# Learning a Nanobody Interface One Mutant at a Time

The target is the NADH:ubiquinone oxidoreductase 24 kD subunit from Bacillota, numbered along the chain shown: MLVIQICVGSSCFLRGSREVIETVEKLINHYRLDDVVVLKGSFCMEHCNDGVTLKIGDKTFTGVNRESITGLFEKEVFEQLYGVKNDEPDQHK

The starting binder is a nanobody, also numbered straight along its chain: QVQLVETGGGLVQPGGSLRLSCTASGFVYYLMDLTWYRQAPGKQRELVAVIDWFDNNENYTDSVRGRFTISRDNTKNMVYLQMNSLKPEDTAVYYCNVEDSESWGQGTQVTVSS

Backbone model:
């Protein structure tokens, strides 16, 4: 079970954690990962300066927002679940 | 901010029942562990019950196991504590909490008096 922790503290909530949560839930459903990926709220991540802080497995990501979460999810979740290197390093956006 | 409001306390005879409620606002309740604590006069606050965020597994301190039931309603952002077979030693102020946050509500007084 891969756990995604999202900061829901007051600062992160004001910086858009609700939108990030909703997007992650959509991505879990879209990729049919409901049995292998779970989402958890957390308060004490301390890194909510420019966006939302997430922890995917043991890795922490700061400054996450509605524009960056999809790419982060697709890269990190599949790498951590399956160990698959998706294509070459960094695909062009 | 975390805002917690406990309700449902009162005076009840031994063997009676009460249902406590906790409401929270400003965050996503269904993604977090929910707990009930209690504090009797002159004693330390103690854990009463936990409902797990992942699978809704319930856990209880030994003194209430089989008598109290924690539950949640994610559509209303509510957590409940059903207290049956109440005893004088259950007399305390009851508090709900979300995870191990440092934010506490006012609590709700439960008094079990013979």

Every structure and binding effect described here is computed, not measured, and could be wrong.

## CDR1, CDR2 and CDR3 around Lys40

Problem: The first mutant carries Leu31Gln in CDR1 and Glu99Pro in CDR3. In the parent sequence, the binder's Leu31 lies against the target's Ile21, Leu39 and Lys40, and its backbone hydrogen-bonds with the backbone of Gly41. The binder's Glu99 forms a salt bridge with the target's Lys40. Can glutamine and proline take over?

Solution: Predicted affinity decreases, so the parent sequence stays. The model places neither new residue with confidence. Polar glutamine probably suits the greasy Ile21 and Leu39 less well than leucine does, though the two mutations cannot be separated.

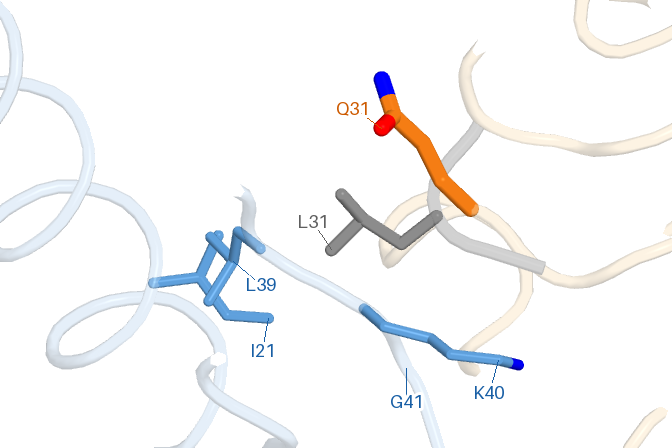
Leu31Gln laid onto the earlier design's pose, with the old side chain gray, the new one orange and the target's Ile21, Leu39, Lys40 and Gly41 blue. In every panel, a dashed line is a polar contact in that particular model; the discussion ignores those that don't recur across predictions.

Problem: Now take Gly26Val and Met32Thr in CDR1 with Trp53Asp in CDR2. The binder's Gly26 only grazes the target's Phe13. Met32 sits against Val8, Gly41 and Phe43, and Trp53 covers Val38, Leu39 and Lys40. What happens when all three change?

Solution: This mutant is less likely to bind, by the model, and the parent sequence is kept. None of the three replacements settles into a trustworthy position. Threonine is more polar than methionine, which may weaken the greasy contact with Val8 and Phe43. An aspartate near the positive Lys40 does not rescue the mutant.

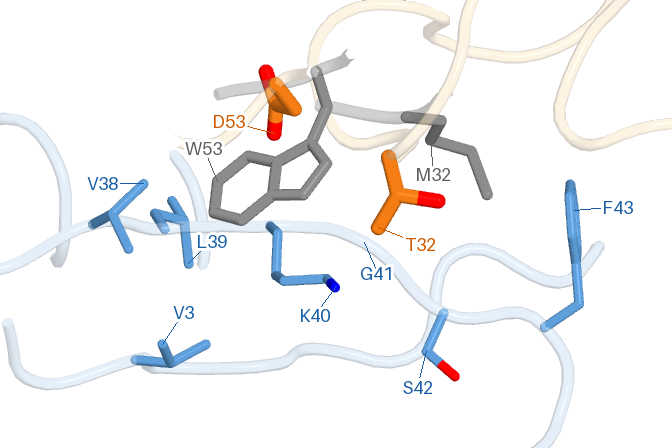
Met32Thr and Trp53Asp, drawn with the target's Val38, Leu39, Lys40, Gly41 and Phe43.

Problem: Gly26Asp and Leu31Gly both fall in CDR1. The first adds a charge where the binder's glycine lightly touches the target's Phe13. The second strips away the side chain that rests on Ile21, Leu39 and Lys40. Does the loop tolerate this?

Solution: It does not appear to: predicted affinity drops, and neither mutation is carried forward. Both new residues are left without a dependable placement. Glycine has no side chain with which to cover Ile21 and Leu39, a likely part of the loss.

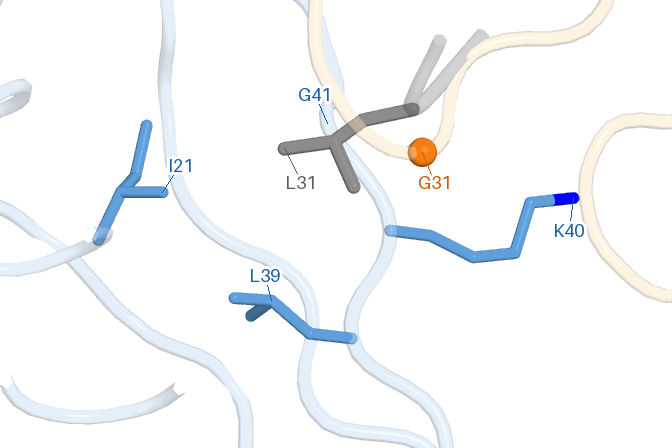
Leu31Gly beside the target's Ile21, Leu39, Lys40 and Gly41.

## CDR1 and CDR3 between Glu25 and Phe43

Problem: Consider Tyr30Val in CDR1 and Val98Leu in CDR3. The binder's Tyr30 hydrogen-bonds to the target's Glu25 and also lies against it, while Val98 touches Phe43. Can two greasy side chains do these jobs?

Solution: The model expects weaker binding than for the parent sequence, which remains in place. It gives no reliable position for either residue. Valine's side chain cannot hydrogen-bond to Glu25 as tyrosine can, a plausible cause. What leucine contributes at position 98 stays open.

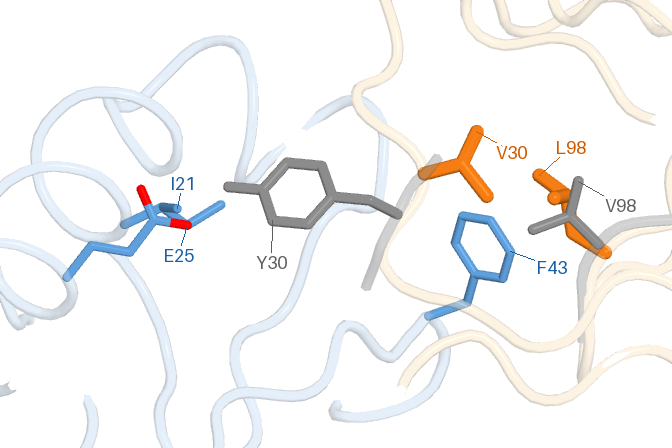
Tyr30Val and Val98Leu laid onto the earlier design's pose, near the target's Ile21, Glu25 and Phe43.

Problem: The next mutant combines Leu31Phe and Met32Ser in CDR1 with Glu99His in CDR3. Leu31 contacts the target's Ile21, Leu39 and Lys40; Met32 contacts Val8, Gly41 and Phe43; Glu99 pairs with Lys40. Is a bulkier residue, a smaller one and a lost negative charge an acceptable trade?

Solution: Predicted affinity decreases again, and the parent sequence is unchanged. The contacts of all three new residues are unresolved. Small, polar serine probably makes a poorer partner than methionine for Val8 and Phe43, but the other two mutations may matter as much.

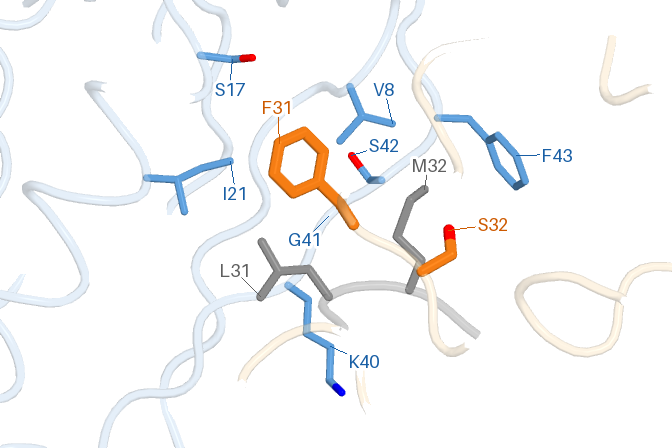
Leu31Phe and Met32Ser, shown with the target's Val8, Ile21, Lys40, Gly41 and Phe43.

Problem: Val28Pro in CDR1, Trp53Ser in CDR2 and Ser101Asn in CDR3 come together. The binder's Val28 rests on the target's Ile21, Trp53 spans Val38, Leu39 and Lys40, and Ser101 touches Phe43. What does the interface look like without that tryptophan?

Solution: This mutant is more likely to bind, by the model, and all three mutations enter the parent sequence. Pro28 now meets Val8 and Phe13, Ser53 only brushes Lys40, and Asn101 stays on Phe43. Elsewhere, the binder's Phe27 gains contact with Phe43, and Asp33 and Asp52 each form a salt bridge with Lys40. In exchange, Glu99 loses its salt bridge, Tyr30 its packing against Glu25, and the backbone of Gln1 its hydrogen bond to Ser10. Two negative charges facing Lys40 instead of one may explain the gain.

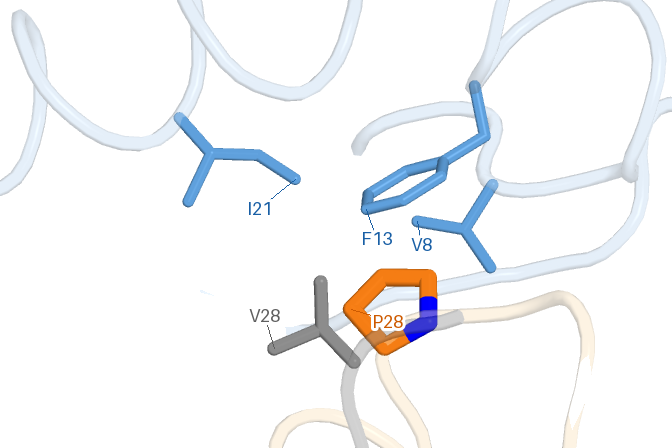
Val28Pro beside the target's Val8, Phe13 and Ile21.

## CDR2 over Met1 and Val38

Problem: From this new parent sequence, one mutant makes Pro28Leu in CDR1, Phe54Leu in CDR2 and Glu102Asn in CDR3. Pro28 touches the target's Val8 and Phe13, Phe54 covers Met1 and Val38, and Glu102 has no steady contact. Is leucine greasy enough for both contact positions?

Solution: Predicted affinity falls sharply, and the parent sequence stands. No new side chain gets a firm placement. Leucine is still greasy, so polarity is not the obvious answer; the lost aromatic ring at position 54 may be part of it.

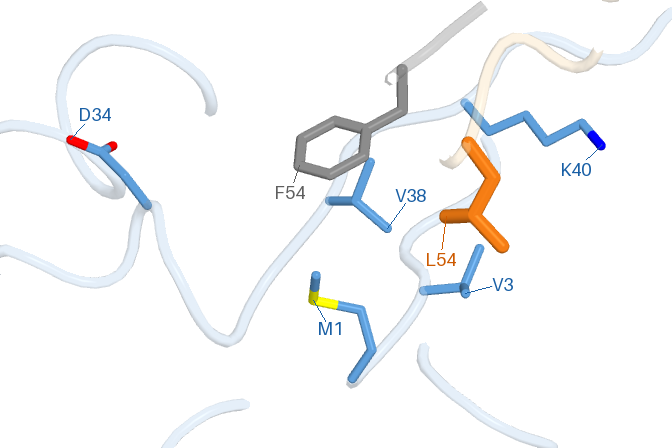
Phe54Leu over the target's Met1 and Val38, with Asp34 and Lys40 nearby.

Problem: Phe54Leu returns, this time with Gly26Arg in CDR1 and Asp100Asn in CDR3. Gly26 now has no steady contact, and Asp100 merely skims the target's Phe43. Does leucine at position 54 fare differently in this company?

Solution: The mutant is still less likely to bind, by the model, although the fall is not as steep. Nothing is carried forward, and the new contacts are uncertain throughout. The result is consistent with a need for the ring at position 54, but a large, charged arginine in place of glycine could also be to blame.

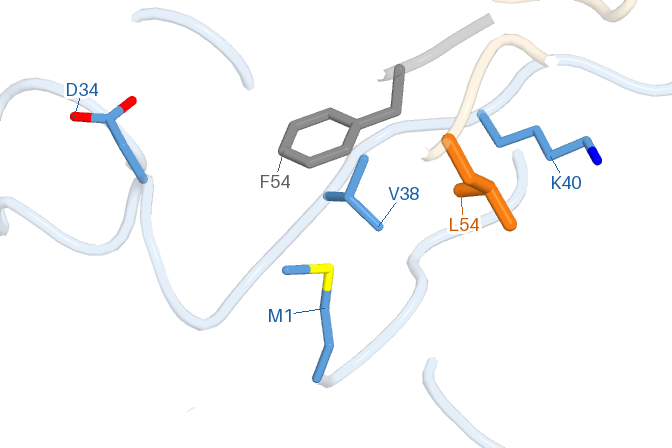
Phe54Leu in the company of the target's Met1, Asp34, Val38 and Lys40.

## The aspartates facing Lys40

Problem: Leu31Lys and Asp33Glu in CDR1 join Asp52Glu in CDR2. Leu31 contacts the target's Ile21, Leu39 and Lys40, while both aspartates pair with Lys40. The glutamates keep the negative charge on a longer side chain. Is charge alone enough?

Solution: Predicted binding becomes much weaker, so the parent sequence keeps its leucine and aspartates. The model cannot say with confidence where the replacements sit. The binder's new lysine probably repels the target's Lys40, since both are positive; whether the longer glutamates also do harm cannot be told apart here.

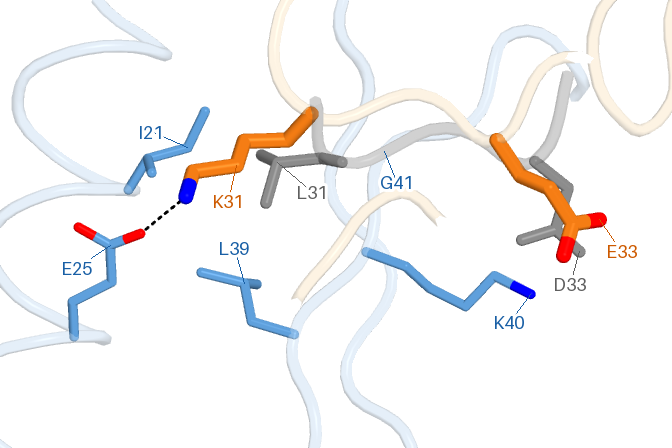
Leu31Lys and Asp33Glu near the target's Ile21, Glu25, Leu39, Lys40 and Gly41.

Problem: Gly26Ile and Asp33Gly in CDR1 are paired with Asp100Glu in CDR3. Gly26 has no steady contact, Asp33 holds a salt bridge with the target's Lys40, and Asp100 barely reaches Phe43. Can Asp52 hold Lys40 without its partner?

Solution: The model predicts a large loss of affinity, and none of these mutations is retained. All three positions lack a clear modelled contact. Glycine has no charge to offer Lys40, which probably contributes.

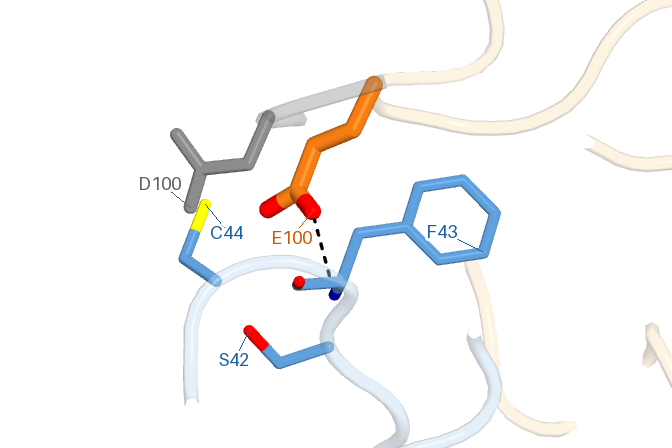
Asp100Glu close to the target's Ser42, Phe43 and Cys44.

Problem: Phe27Tyr and Asp33Ser in CDR1 accompany Ser53Arg in CDR2. The binder's Phe27 lies on the target's Phe43, Asp33 pairs with Lys40, and Ser53 lightly touches that same lysine. How does the site respond to one negative charge fewer and one positive charge more?

Solution: By the model, this mutant is far less likely to bind, and the parent sequence holds. The new side chains have no settled positions. Both charge changes should make the surroundings less welcoming to Lys40, a reasonable explanation that leaves the role of Tyr27 unknown.

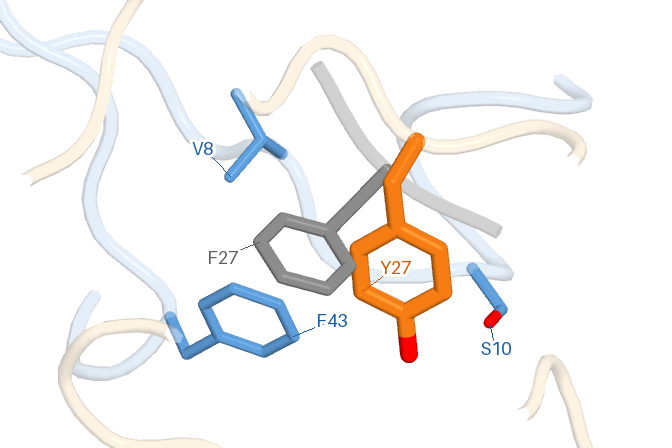
Phe27Tyr alongside the target's Val8, Ser10 and Phe43.

Problem: Only two mutations appear next: Pro28Ile in CDR1 and Ser53Glu in CDR2. Pro28 touches the target's Val8 and Phe13, and Ser53 skims Lys40. Isoleucine is greasy, and glutamate is opposite in charge to lysine. Does that make them good fits?

Solution: Predicted affinity decreases strongly despite the apparent match, and both mutations are dropped. Neither residue is confidently positioned. The contacts do not explain this result.

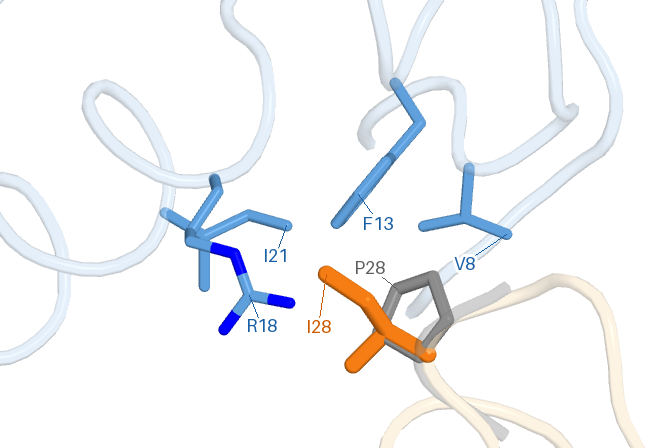
Pro28Ile near the target's Val8, Phe13, Arg18 and Ile21.

## CDR1 and CDR2 from Glu25 to Val38

Problem: Gly26Pro and Tyr30Asn in CDR1 meet Phe54Gly in CDR2. Gly26 has no steady contact, Tyr30 hydrogen-bonds to the target's Glu25, and Phe54 covers Met1 and Val38. Can smaller residues hold both ends of this surface?

Solution: The prediction is a steep fall in affinity, leaving the parent sequence as it was. None of the new contacts can be trusted. Glycine cannot cover Met1 and Val38 with a side chain, a probable factor. Asparagine is polar like tyrosine but smaller and without a ring, so it too may fall short.

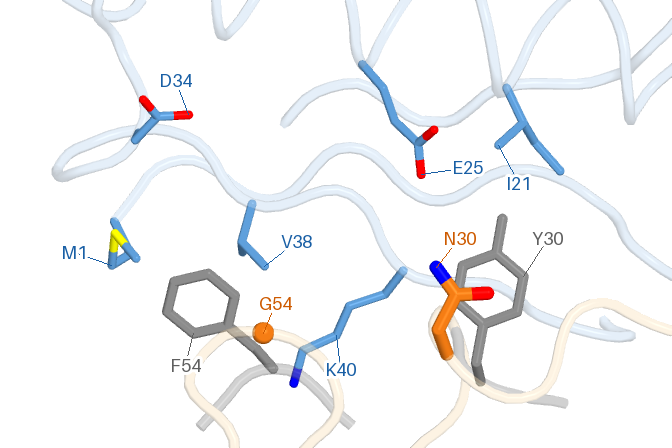
Tyr30Asn and Phe54Gly, with the target's Met1, Ile21, Glu25 and Val38 among the residues drawn.

Problem: One mutation in each loop follows: Met32Asp in CDR1, Asp52Gly in CDR2 and Asn101Met in CDR3. Met32 touches the target's Val8, Gly41, Ser42 and Phe43; Asp52 pairs with Lys40; Asn101 lies on Phe43. Does it help to move a negative charge from position 52 to position 32?

Solution: Far from it, by the model: predicted affinity falls heavily and nothing is kept. The replacements have no well-defined places. A charged aspartate is probably a poor neighbor for Val8 and Phe43, while glycine gives up the pairing with Lys40.

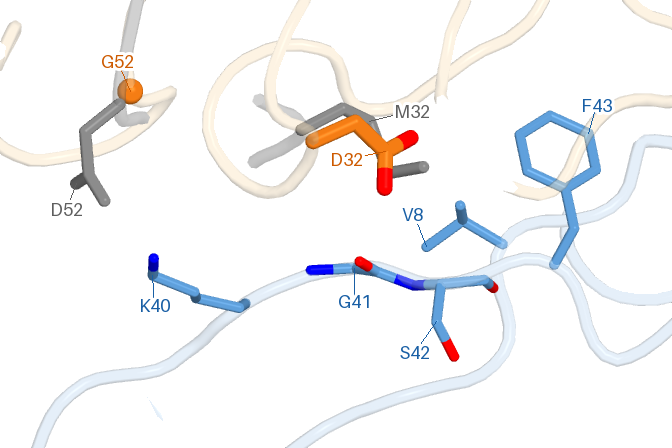
Met32Asp and Asp52Gly laid onto the earlier design's pose, near the target's Val8, Lys40, Gly41, Ser42 and Phe43.

Problem: Two phenylalanines become tyrosines, Phe27Tyr in CDR1 and Phe54Tyr in CDR2, while Tyr30Met removes a tyrosine from CDR1. Phe27 contacts the target's Phe43, Phe54 contacts Met1 and Val38, and Tyr30 hydrogen-bonds to Glu25. Do the preserved rings suffice?

Solution: They do not in this combination; the mutant is less likely to bind, by the model, and the parent sequence remains. The positions of all three residues are unclear. Greasy methionine is probably a weaker match than tyrosine for the charged Glu25.

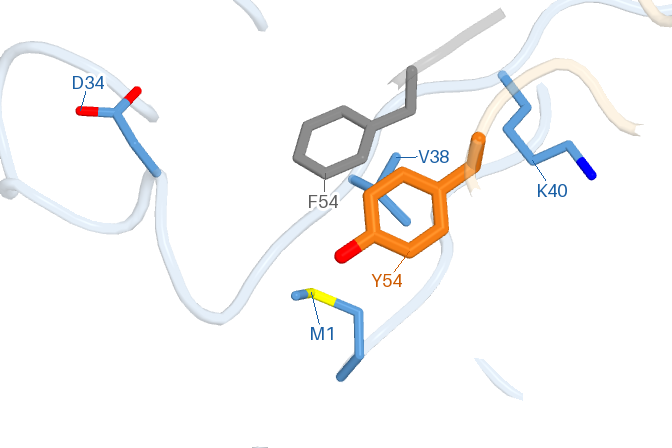
Phe54Tyr facing the target's Met1, Asp34, Val38 and Lys40.

Problem: Phe27Val and Met32Arg in CDR1 combine with Phe54Leu in CDR2. Phe27 rests on the target's Phe43, Met32 on Val8, Gly41, Ser42 and Phe43, and Phe54 on Met1 and Val38. Can position 32 hold a long, positive side chain?

Solution: Predicted affinity is much lower, and the parent sequence is retained. No reliable contacts emerge for the new residues. Arginine's charge likely sits badly among greasy neighbors such as Val8 and Phe43, though two aromatic rings are lost as well.

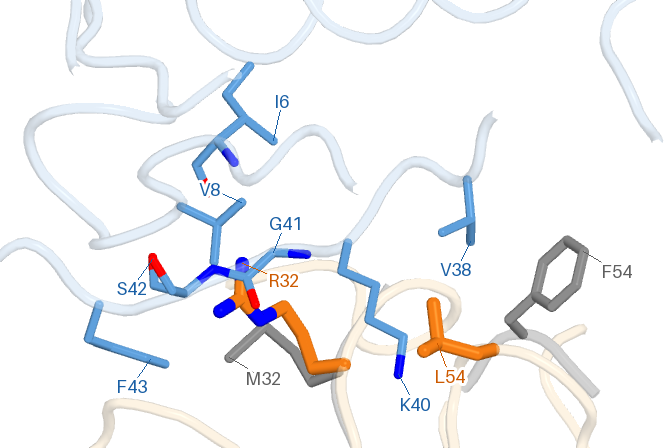
Met32Arg and Phe54Leu laid onto the earlier design's pose, with the target's Val8, Val38, Gly41 and Phe43 among the residues drawn.

Problem: Tyr29Phe and Met32Val both lie in CDR1. Tyr29 has no steady contact with the target, while Met32 reaches Val8, Gly41, Ser42 and Phe43. What does a shorter but still greasy residue do at position 32?

Solution: Predicted affinity increases greatly, and both mutations join the parent sequence. Phe29 still makes no steady contact, and Val32 keeps only the one with Gly41. The binder's Tyr30 regains its packing on Glu25, while Leu31 lets go of Lys40. Valine may suit the spot by staying greasy at a smaller size, but the contacts do not account for so large a gain.

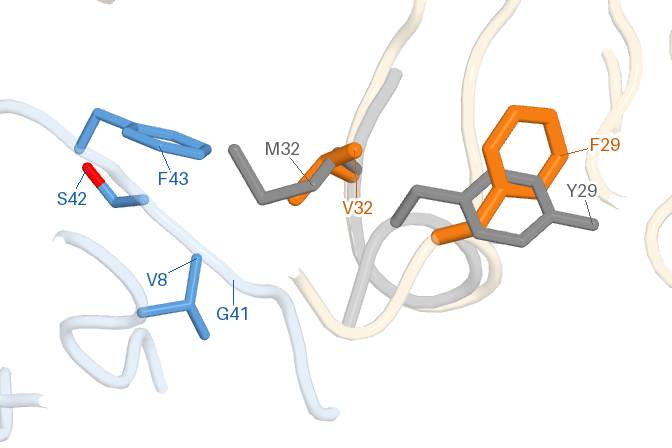
Tyr29Phe and Met32Val, drawn with the target's Val8, Gly41, Ser42 and Phe43.

Problem: Leu34Met in CDR1, Phe54His in CDR2 and Asp100Gly in CDR3 are made together. Leu34 has no steady contact, Phe54 covers the target's Met1 and Val38, and Asp100 now touches Phe43 and Cys44. Can histidine stand in for phenylalanine?

Solution: The mutant is more likely to bind, by the model, and its three mutations are carried forward. His54 still covers Met1 and Val38, Gly100 barely meets Phe43, and Met34 remains without steady contact. Histidine keeps an aromatic ring, which may be why that contact survives; the gain itself cannot be assigned to any one mutation.

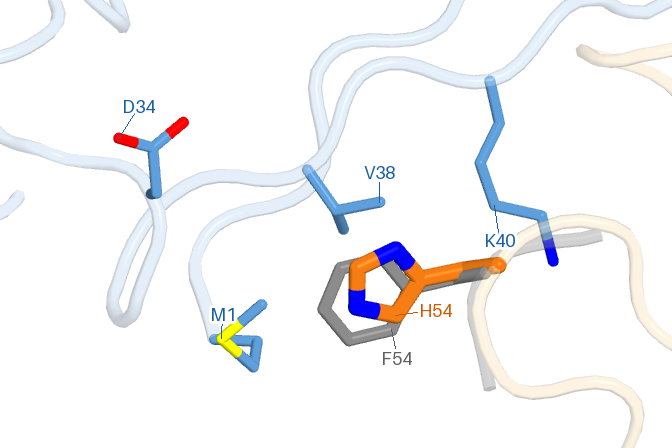
Phe54His with the target's Met1, Asp34, Val38 and Lys40.

## The assembled interface

The last mutant is the overall best, with a much higher predicted affinity than the starting binder: QVQLVETGGGLVQPGGSLRLSCTASGFPFYLVDMTWYRQAPGKQRELVAVIDSHDNNENYTDSVRGRFTISRDNTKNMVYLQMNSLKPEDTAVYYCNVEGNESWGQGTQVTVSS

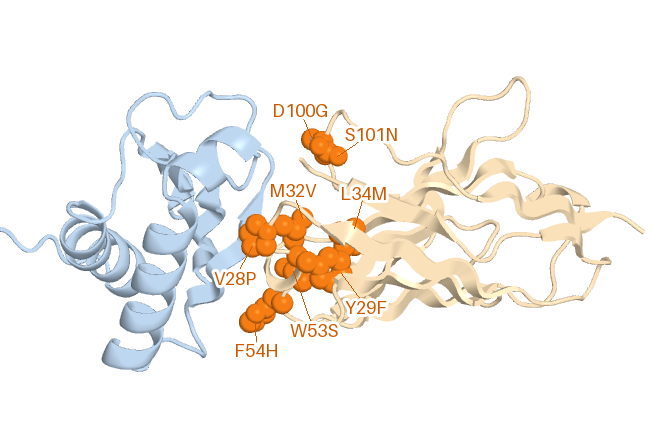
The whole final complex, with the target pale blue, the binder pale orange and the side chains that differ from the start as orange spheres.

## What this target wants from a binder

The predictions favor negative charge facing the target's Lys40, supplied by Asp33 and Asp52. Glutamate, glycine and serine at position 33, and glutamate and glycine at 52, appear only in mutants that lose predicted affinity. Position 53 seems better small and neutral, as serine, than charged.

In CDR1, the predictions favor Leu31 against Ile21 and Leu39; glutamine, glycine, phenylalanine and lysine all accompany losses. Position 32 appears to want a modest, greasy side chain: valine arrives with a large gain, while polar or charged substitutes arrive with losses. Tyr30 suits Glu25, Phe27 suits Phe43, and Pro28 suits Val8 and Phe13 better than the alternatives tried. Gly26 is best left alone.

At position 54, an aromatic residue over Met1 and Val38 looks useful. Histidine is favored, leucine and glycine are not, and tyrosine's presence in a losing mutant warns that a ring may not be enough. In CDR3, Val98 and Asn101 both touch Phe43 and are worth keeping, on thinner evidence.

What to avoid, then, is positive charge near Lys40, and polar or charged groups at position 32. Because the mutations always come in groups, each lesson is a predicted preference, not a proven rule.